# An antibody Fv against a DUF2188 domain-containing protein from Erythrobacteraceae

Target sequence: MHQYCLVTRDAGGKQVAEIEFECLSIAGALDKAKTRLRGSKAELYEDGRPVCSMELVAHTGAWLIGSP

Starting Fv, with the heavy and light chains each numbered sequentially: VH: QVQLVQSGAEVKKPGASVKVSCKASGYTFTNYLIHWVRQAPGQGLEWMGTISGRSGITNYAQKFQGRVSMTRDTSTSTVYMELSSLRYEDTAVYYCARDPQKILKEDEEEDDDKNTYWGQGTLVTVSS VL: QSVLTQPASVSGSPGQSITISCTGTSSNIGDDYYVSWYQQHPGKAPKLMIYEDSKRPSGVSSRFSGSKSGNTASLTISGLQAEDEADYYCFSGTADYTYVFGGGTKLTVL

Backbone model:
């Protein structure tokens, strides 16, 4: 079990939310993150360490996963 | 009533470190980011970084990356900014300031309090 | 030198309107990051006047307005009063989840 924190931001860079949850793996955490995103950008942390960035590709509903 | 109270003035030698505290009261500490901002004598404001009261996650200005460390203690509602390898140009007033945006939890609704609050400032003098 | 360029000083007479510009780059203001404006009187901590480009916190006079177009944000102060004499700073997010202040503008009310 790992502790995850999803830090979400809107298009203007304003931090909107910090959403904490537990998961067994990064794959499960990404699935939870996609349903919880509030805004257009996010950063995912595992046990306080950065894992990846996430960005909504405008008007597509798809998320671009990038490095931390 | 929201209040940020900072630790007192410091005099340091070049090469030393300084740690400034900022104690928050009058609001839920874990709901907001805290910014650190400095101002050298006669000069403008310079953003140094942020720390989340909830997660402790930090973002630093590239200029200070490697020299600055921000931490928080939720049990005392206090943030700390430590600046190492001090130089004469680090002489400044250091401010903590609460971001106007509440950090939402899962399923939490945004409220309307969009004000920022600043500490009184801490003068750090770097002198031989 | 800040990446956000403000005039070093502006002046106006009581009752007039003035505008302070803040010109950034495609990495900050031009990438649609929000701009805030801060007022600072001598010896005091700054006060937030405008956030999210054009919004006022409660308690800030409607004489203060903000706007943004392209790489440039503007603060307009109408009906100038003696207490408006202060330093004004724009403040923007950047592409790296960090922030930057403009160099500041000294407003003198004559």

All structures and binding outcomes here came from computational prediction, and none was measured in an assay.

## Heavy-chain loops along target residues 15 to 18

The first design made the swap heavy p.Ile103Met in CDR-H3, where isoleucine lay against target Ala17 and Glu18. The swap was predicted to be binding-neutral, so the starting Fv remained the reference, the best design so far. Methionine reached target Gln15 and Glu18 instead, suggesting some freedom in how a hydrophobic side chain covered this strand.

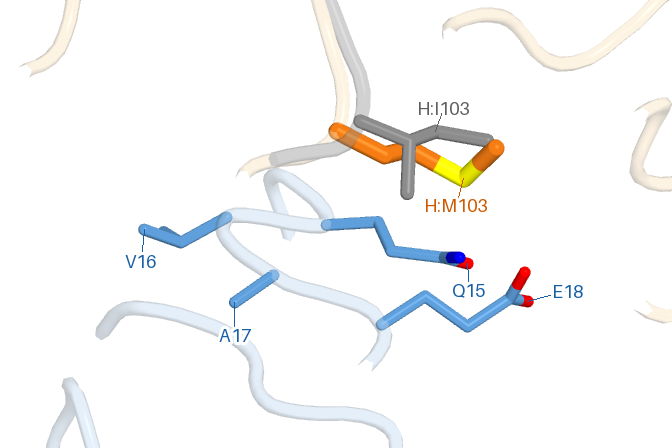
Heavy p.Ile103Met beside target residues Gln15 to Glu18, with the old side chain in gray, the new one in orange and the target's residues in blue. Here and below, any dashes link polar atoms that lie close in one sampled model; the text follows the consensus of the predictions, so the two can differ.

Heavy p.Leu33Gln replaced a CDR-H1 leucine that rested on target Gln15. Carrying it, the binder was predicted to bind about as well as the reference, which stayed. Glutamine only grazed Gln15, so the leucine's contact probably contributed little.

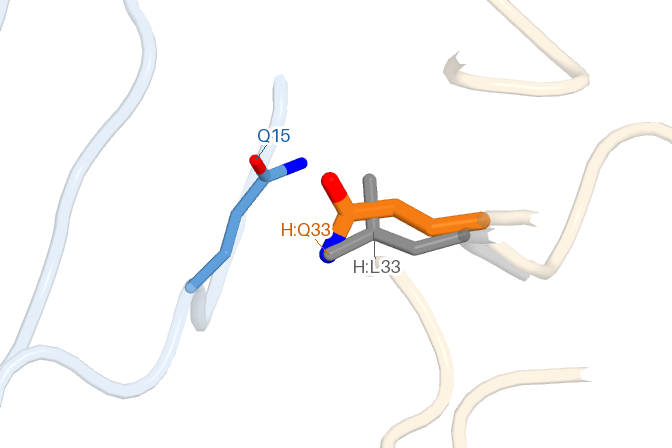
Heavy p.Leu33Gln beside target Gln15.

## CDR-H2 and target Glu18

Heavy p.Ser55Tyr changed a serine that hydrogen-bonded to target Glu18 through both backbone and side chain. It yielded a binder predicted to grip far less firmly than the reference. No reliable complex emerged, perhaps because a bulky ring could not put its hydroxyl where serine's had been.

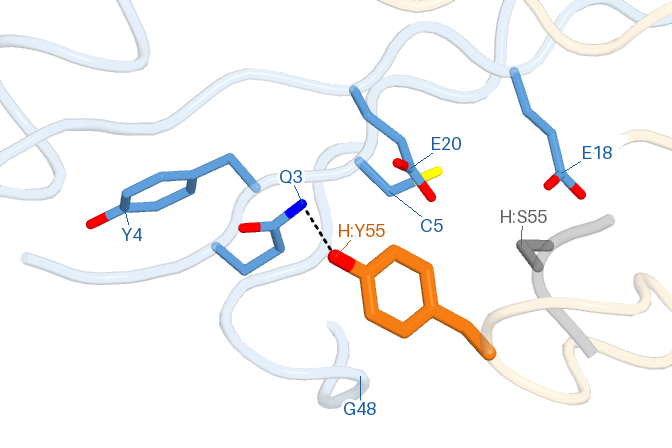
Heavy p.Ser55Tyr with nearby target residues, including Cys5, Glu18 and Glu20.

Heavy p.Ser52Ile and heavy p.Ser55Gly together replaced both serines that bonded to target Glu18. With these swaps, the complex was expected to form far less readily, and the binder's placement was uncertain. Neither replacement offered the carboxylate a hydroxyl, a plausible cause, though their effects could not be separated.

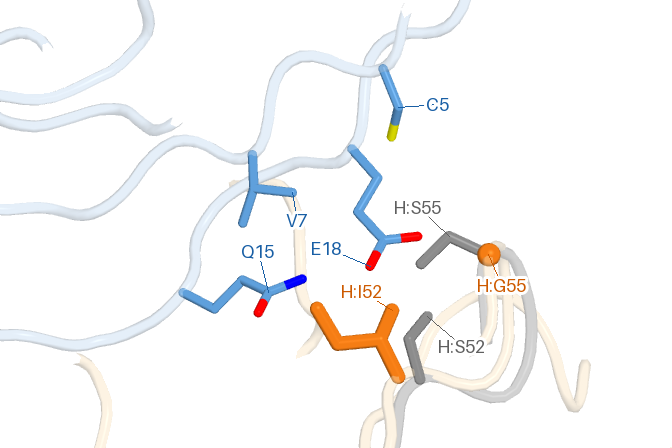
Heavy p.Ser52Ile and p.Ser55Gly, laid onto the earlier pose, near target Cys5, Val7, Gln15 and Glu18.

Heavy p.Ser52Arg came with heavy p.Glu108Arg in CDR-H3. The serine had bonded to target Glu18, and the glutamate's backbone to target Arg38. Against the reference, this design lost heavily on predicted affinity and had no dependable binding geometry. Crowding at position 52 or added positive charge near target Arg38 could have been responsible.

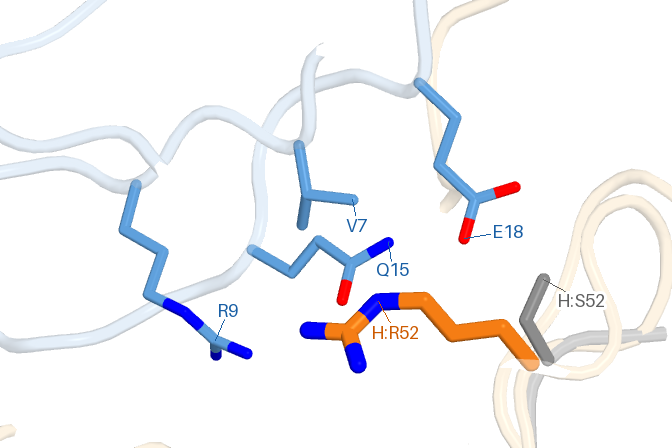
Heavy p.Ser52Arg, laid onto the earlier pose, near target Val7, Arg9, Gln15 and Glu18.

## The CDR3 loops and CDR-L1 near target residues 9 to 14

Heavy p.Gln101Thr was paired with light p.Thr94Lys. The glutamine had leaned on target Lys14, while the CDR-L3 threonine had no lasting target contact. The binder bearing both outperformed the reference in predicted binding and became the new reference. Heavy Thr101 still touched Lys14 and light Lys94 had no regular partner, so these contacts did not explain the gain, and neither swap could be credited alone.

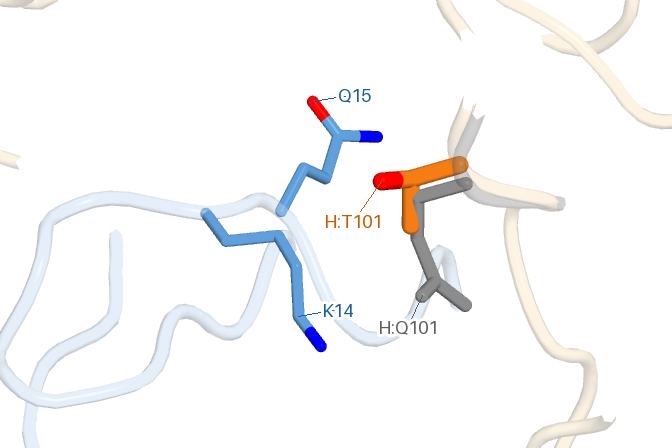
Heavy p.Gln101Thr beside target Lys14 and Gln15.

Light p.Tyr34Phe altered a CDR-L1 tyrosine that lay against target Asp10, Gly12 and Lys14, with a hydrogen bond to Asp10 and a backbone bond to Gly12. The swap was a predicted loss for binding and was dropped. Phenylalanine kept the Gly12 and Lys14 contacts but lost Asp10. A wholly nonpolar ring may have suited this charged loop poorly.

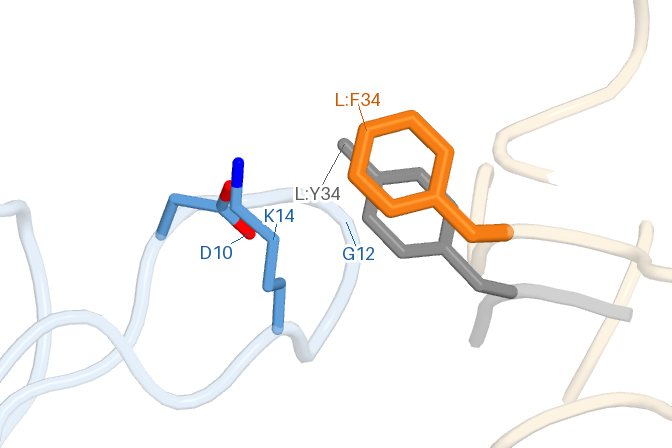
Light p.Tyr34Phe beside target Asp10, Gly12 and Lys14.

## CDR-L3 and target Arg9 and Glu43

Light p.Tyr97Glu replaced a tyrosine that sat against target Arg9 and Glu43 and hydrogen-bonded to the latter. Carrying it, the binder was modelled as about equal to the reference, which stayed. Glutamate touched both residues but lost the bond and brought like charge close to Glu43. Attraction to Arg9 may have offset those costs.

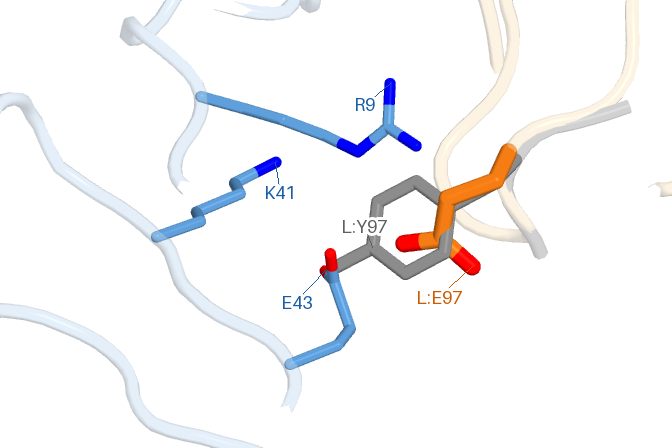
Light p.Tyr97Glu among target Arg9, Lys41 and Glu43.

Light p.Tyr97Phe removed only the hydroxyl of that tyrosine, its link to target Glu43. This yielded a binder expected to grip less firmly, and it was set aside. The ring still met Arg9 and Glu43 without the hydrogen bond. Elsewhere, the backbone of light Lys94 bonded to target Arg9, and light Tyr34 no longer lay against target Asp10. Since glutamate was tolerated, a polar end probably mattered more here than the ring.

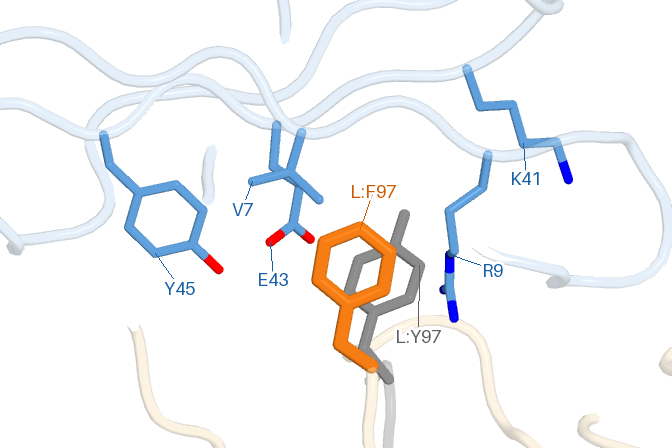
Light p.Tyr97Phe among target Val7, Arg9, Lys41, Glu43 and Tyr45.

## Around target Lys14 and Glu18

Heavy p.Thr101Asp changed the threonine resting on target Lys14. With this swap, the complex was predicted to form about as readily, and threonine was retained. Aspartate added a salt bridge to Lys14, and heavy Leu33 and Arg54 gained contact with target Gln15 and Glu20, respectively. Light Tyr34 lost its hold on target Asp10, however, so the changes may have cancelled out.

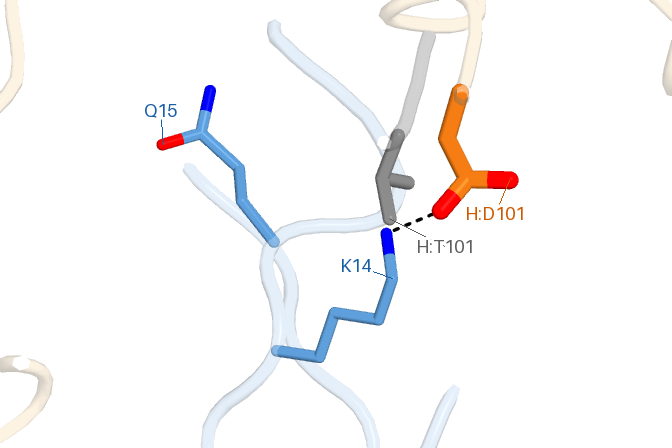
Heavy p.Thr101Asp beside target Lys14 and Gln15.

Heavy p.Ser52Asp, made alone, replaced a serine bonded to target Glu18. Against the reference, it lost by a wide margin on computed affinity. No trustworthy arrangement was found. Aspartate would have put a second carboxylate where Glu18 had a hydrogen-bond donor, probably repelling it.

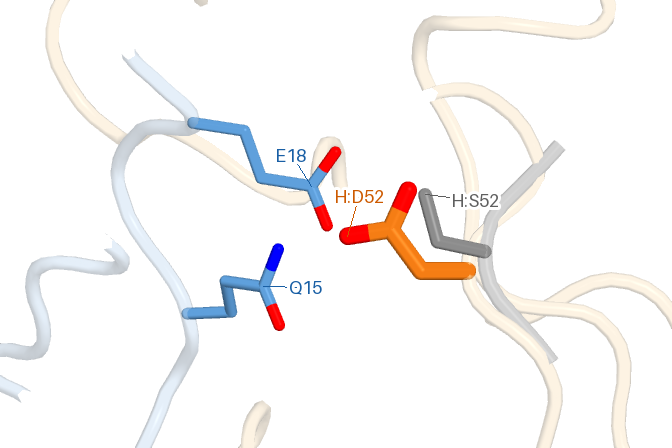
Heavy p.Ser52Asp, laid onto the earlier pose, near target Gln15 and Glu18.

Heavy p.Ile103Glu returned to the isoleucine covering target Ala17 and Glu18. The binder bearing it badly underperformed the reference in the predictions and could not be placed with confidence. Methionine had been tolerated, so the likely problem was negative charge at a hydrophobic contact beside Glu18.

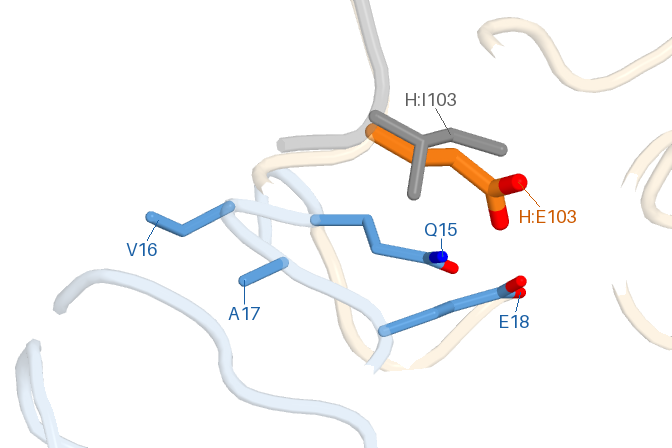
Heavy p.Ile103Glu, laid onto the earlier pose, near target residues Gln15 to Glu18.

Light p.Tyr34Gln replaced the tyrosine that touched target Asp10, Gly12 and Lys14. The swap was a predicted gain for binding, and this design became the reference. Glutamine gave up the old contacts for a hydrogen bond to Lys14. Heavy Thr101 also bonded to Lys14, while light Asp32 and Tyr97 reached target Ala11 and Gly13, respectively. Heavy Glu110 lost a salt bridge to Lys14, and light Tyr33 left target Gly13 and Lys41.

The Asp10 bond was therefore dispensable. Unlike phenylalanine, a slimmer polar side chain may have let the target loop settle into a favorable new fit.

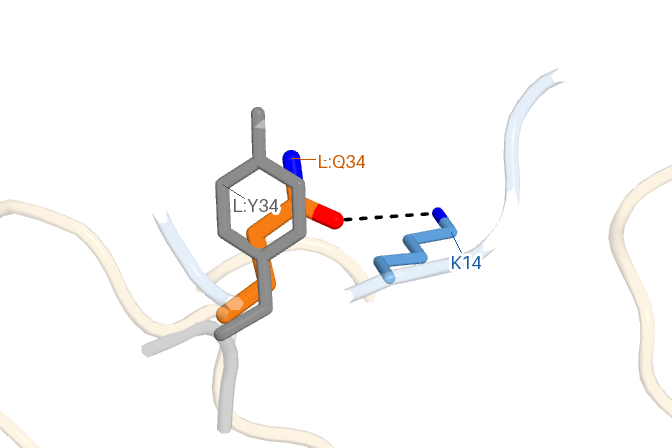
Light p.Tyr34Gln beside target Lys14, with the old binder laid onto the new pose.

Heavy p.Ser52His again changed the serine bonded to target Glu18. Carrying it, the binder was predicted to be far weaker than the reference, and no convincing complex was obtained. Histidine can donate a hydrogen bond, so size or geometry was the likelier obstacle, consistent with every replacement tried here being larger than serine.

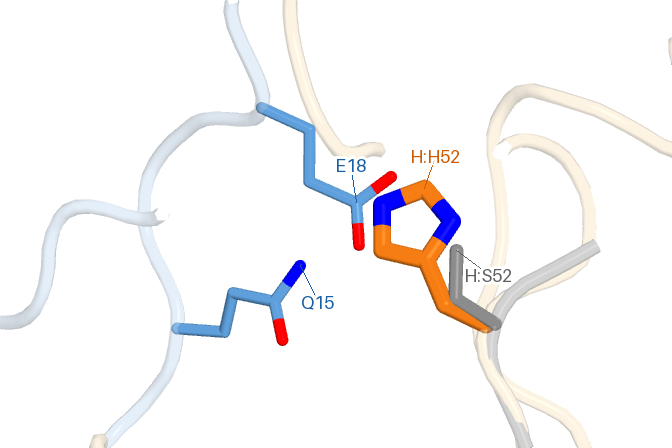
Heavy p.Ser52His, laid onto the earlier pose, near target Gln15 and Glu18.

Heavy p.Pro100Glu replaced a CDR-H3 proline with no persistent target contact. It yielded a binder predicted to grip more firmly than the reference, and it was kept. Heavy Glu100 and its neighbor Asp99 both formed salt bridges with target Lys14, which lost its hydrogen bonds to heavy Thr101 and light Gln34. Heavy Lys114 was no longer close to that like charge, and heavy Arg54 bonded to the backbone of target Glu18. Better charge pairing probably helped, although removing proline may also have freed the loop.

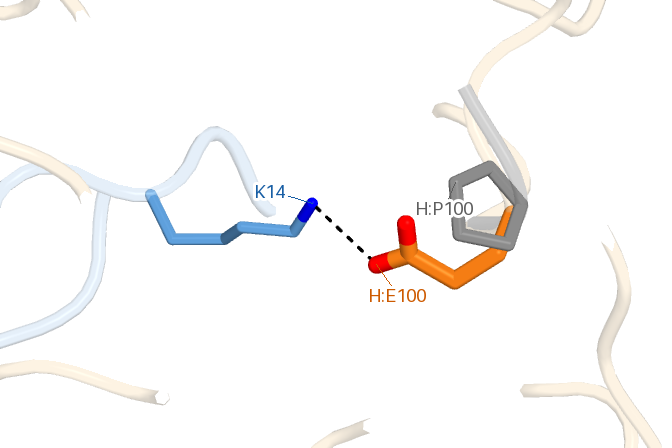
Heavy p.Pro100Glu beside target Lys14.

## The complex as a whole

The best design carried heavy p.Pro100Glu and p.Gln101Thr with light p.Tyr34Gln and p.Thr94Lys. It was predicted to bind far better than the starting Fv, and its modelled interface was moderately confident.

Final sequence: VH: QVQLVQSGAEVKKPGASVKVSCKASGYTFTNYLIHWVRQAPGQGLEWMGTISGRSGITNYAQKFQGRVSMTRDTSTSTVYMELSSLRYEDTAVYYCARDETKILKEDEEEDDDKNTYWGQGTLVTVSS VL: QSVLTQPASVSGSPGQSITISCTGTSSNIGDDYQVSWYQQHPGKAPKLMIYEDSKRPSGVSSRFSGSKSGNTASLTISGLQAEDEADYYCFSGKADYTYVFGGGTKLTVL

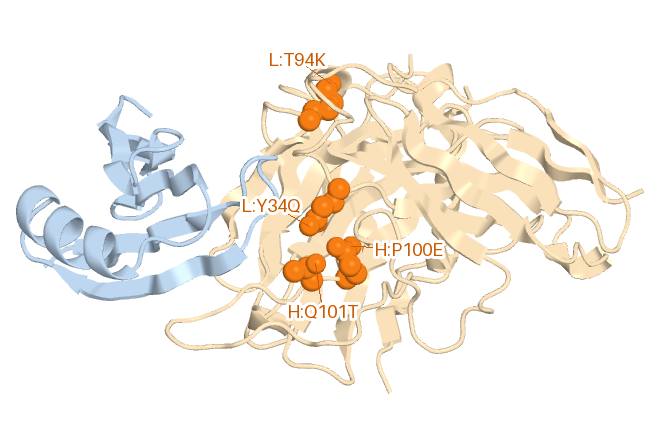
The whole final complex, with the target in pale blue, the binder in pale orange and side chains that differ from the start as orange spheres.

## What the target wants from a binder

At target Glu18, the predictions favored small hydroxyl donors at heavy positions 52 and 55, with a hydrophobic isoleucine or methionine at heavy 103. Target Lys14 was best served by acidic residues at heavy 99 and 100, though a salt bridge from heavy 101 brought no clear gain. Light 34 favored glutamine, and light 97 accepted tyrosine or glutamate between target Arg9 and Glu43.

Other contacts persisted without being tested: heavy Leu104 paired its backbone with target Val16 and Glu18, heavy Glu106 formed a salt bridge with target Arg36, and heavy Ile57 lay against target Tyr45.

The predictions argued against bulky side chains at heavy 52 and 55, negative charge at heavy 52 or 103, and phenylalanine at light 34 or 97.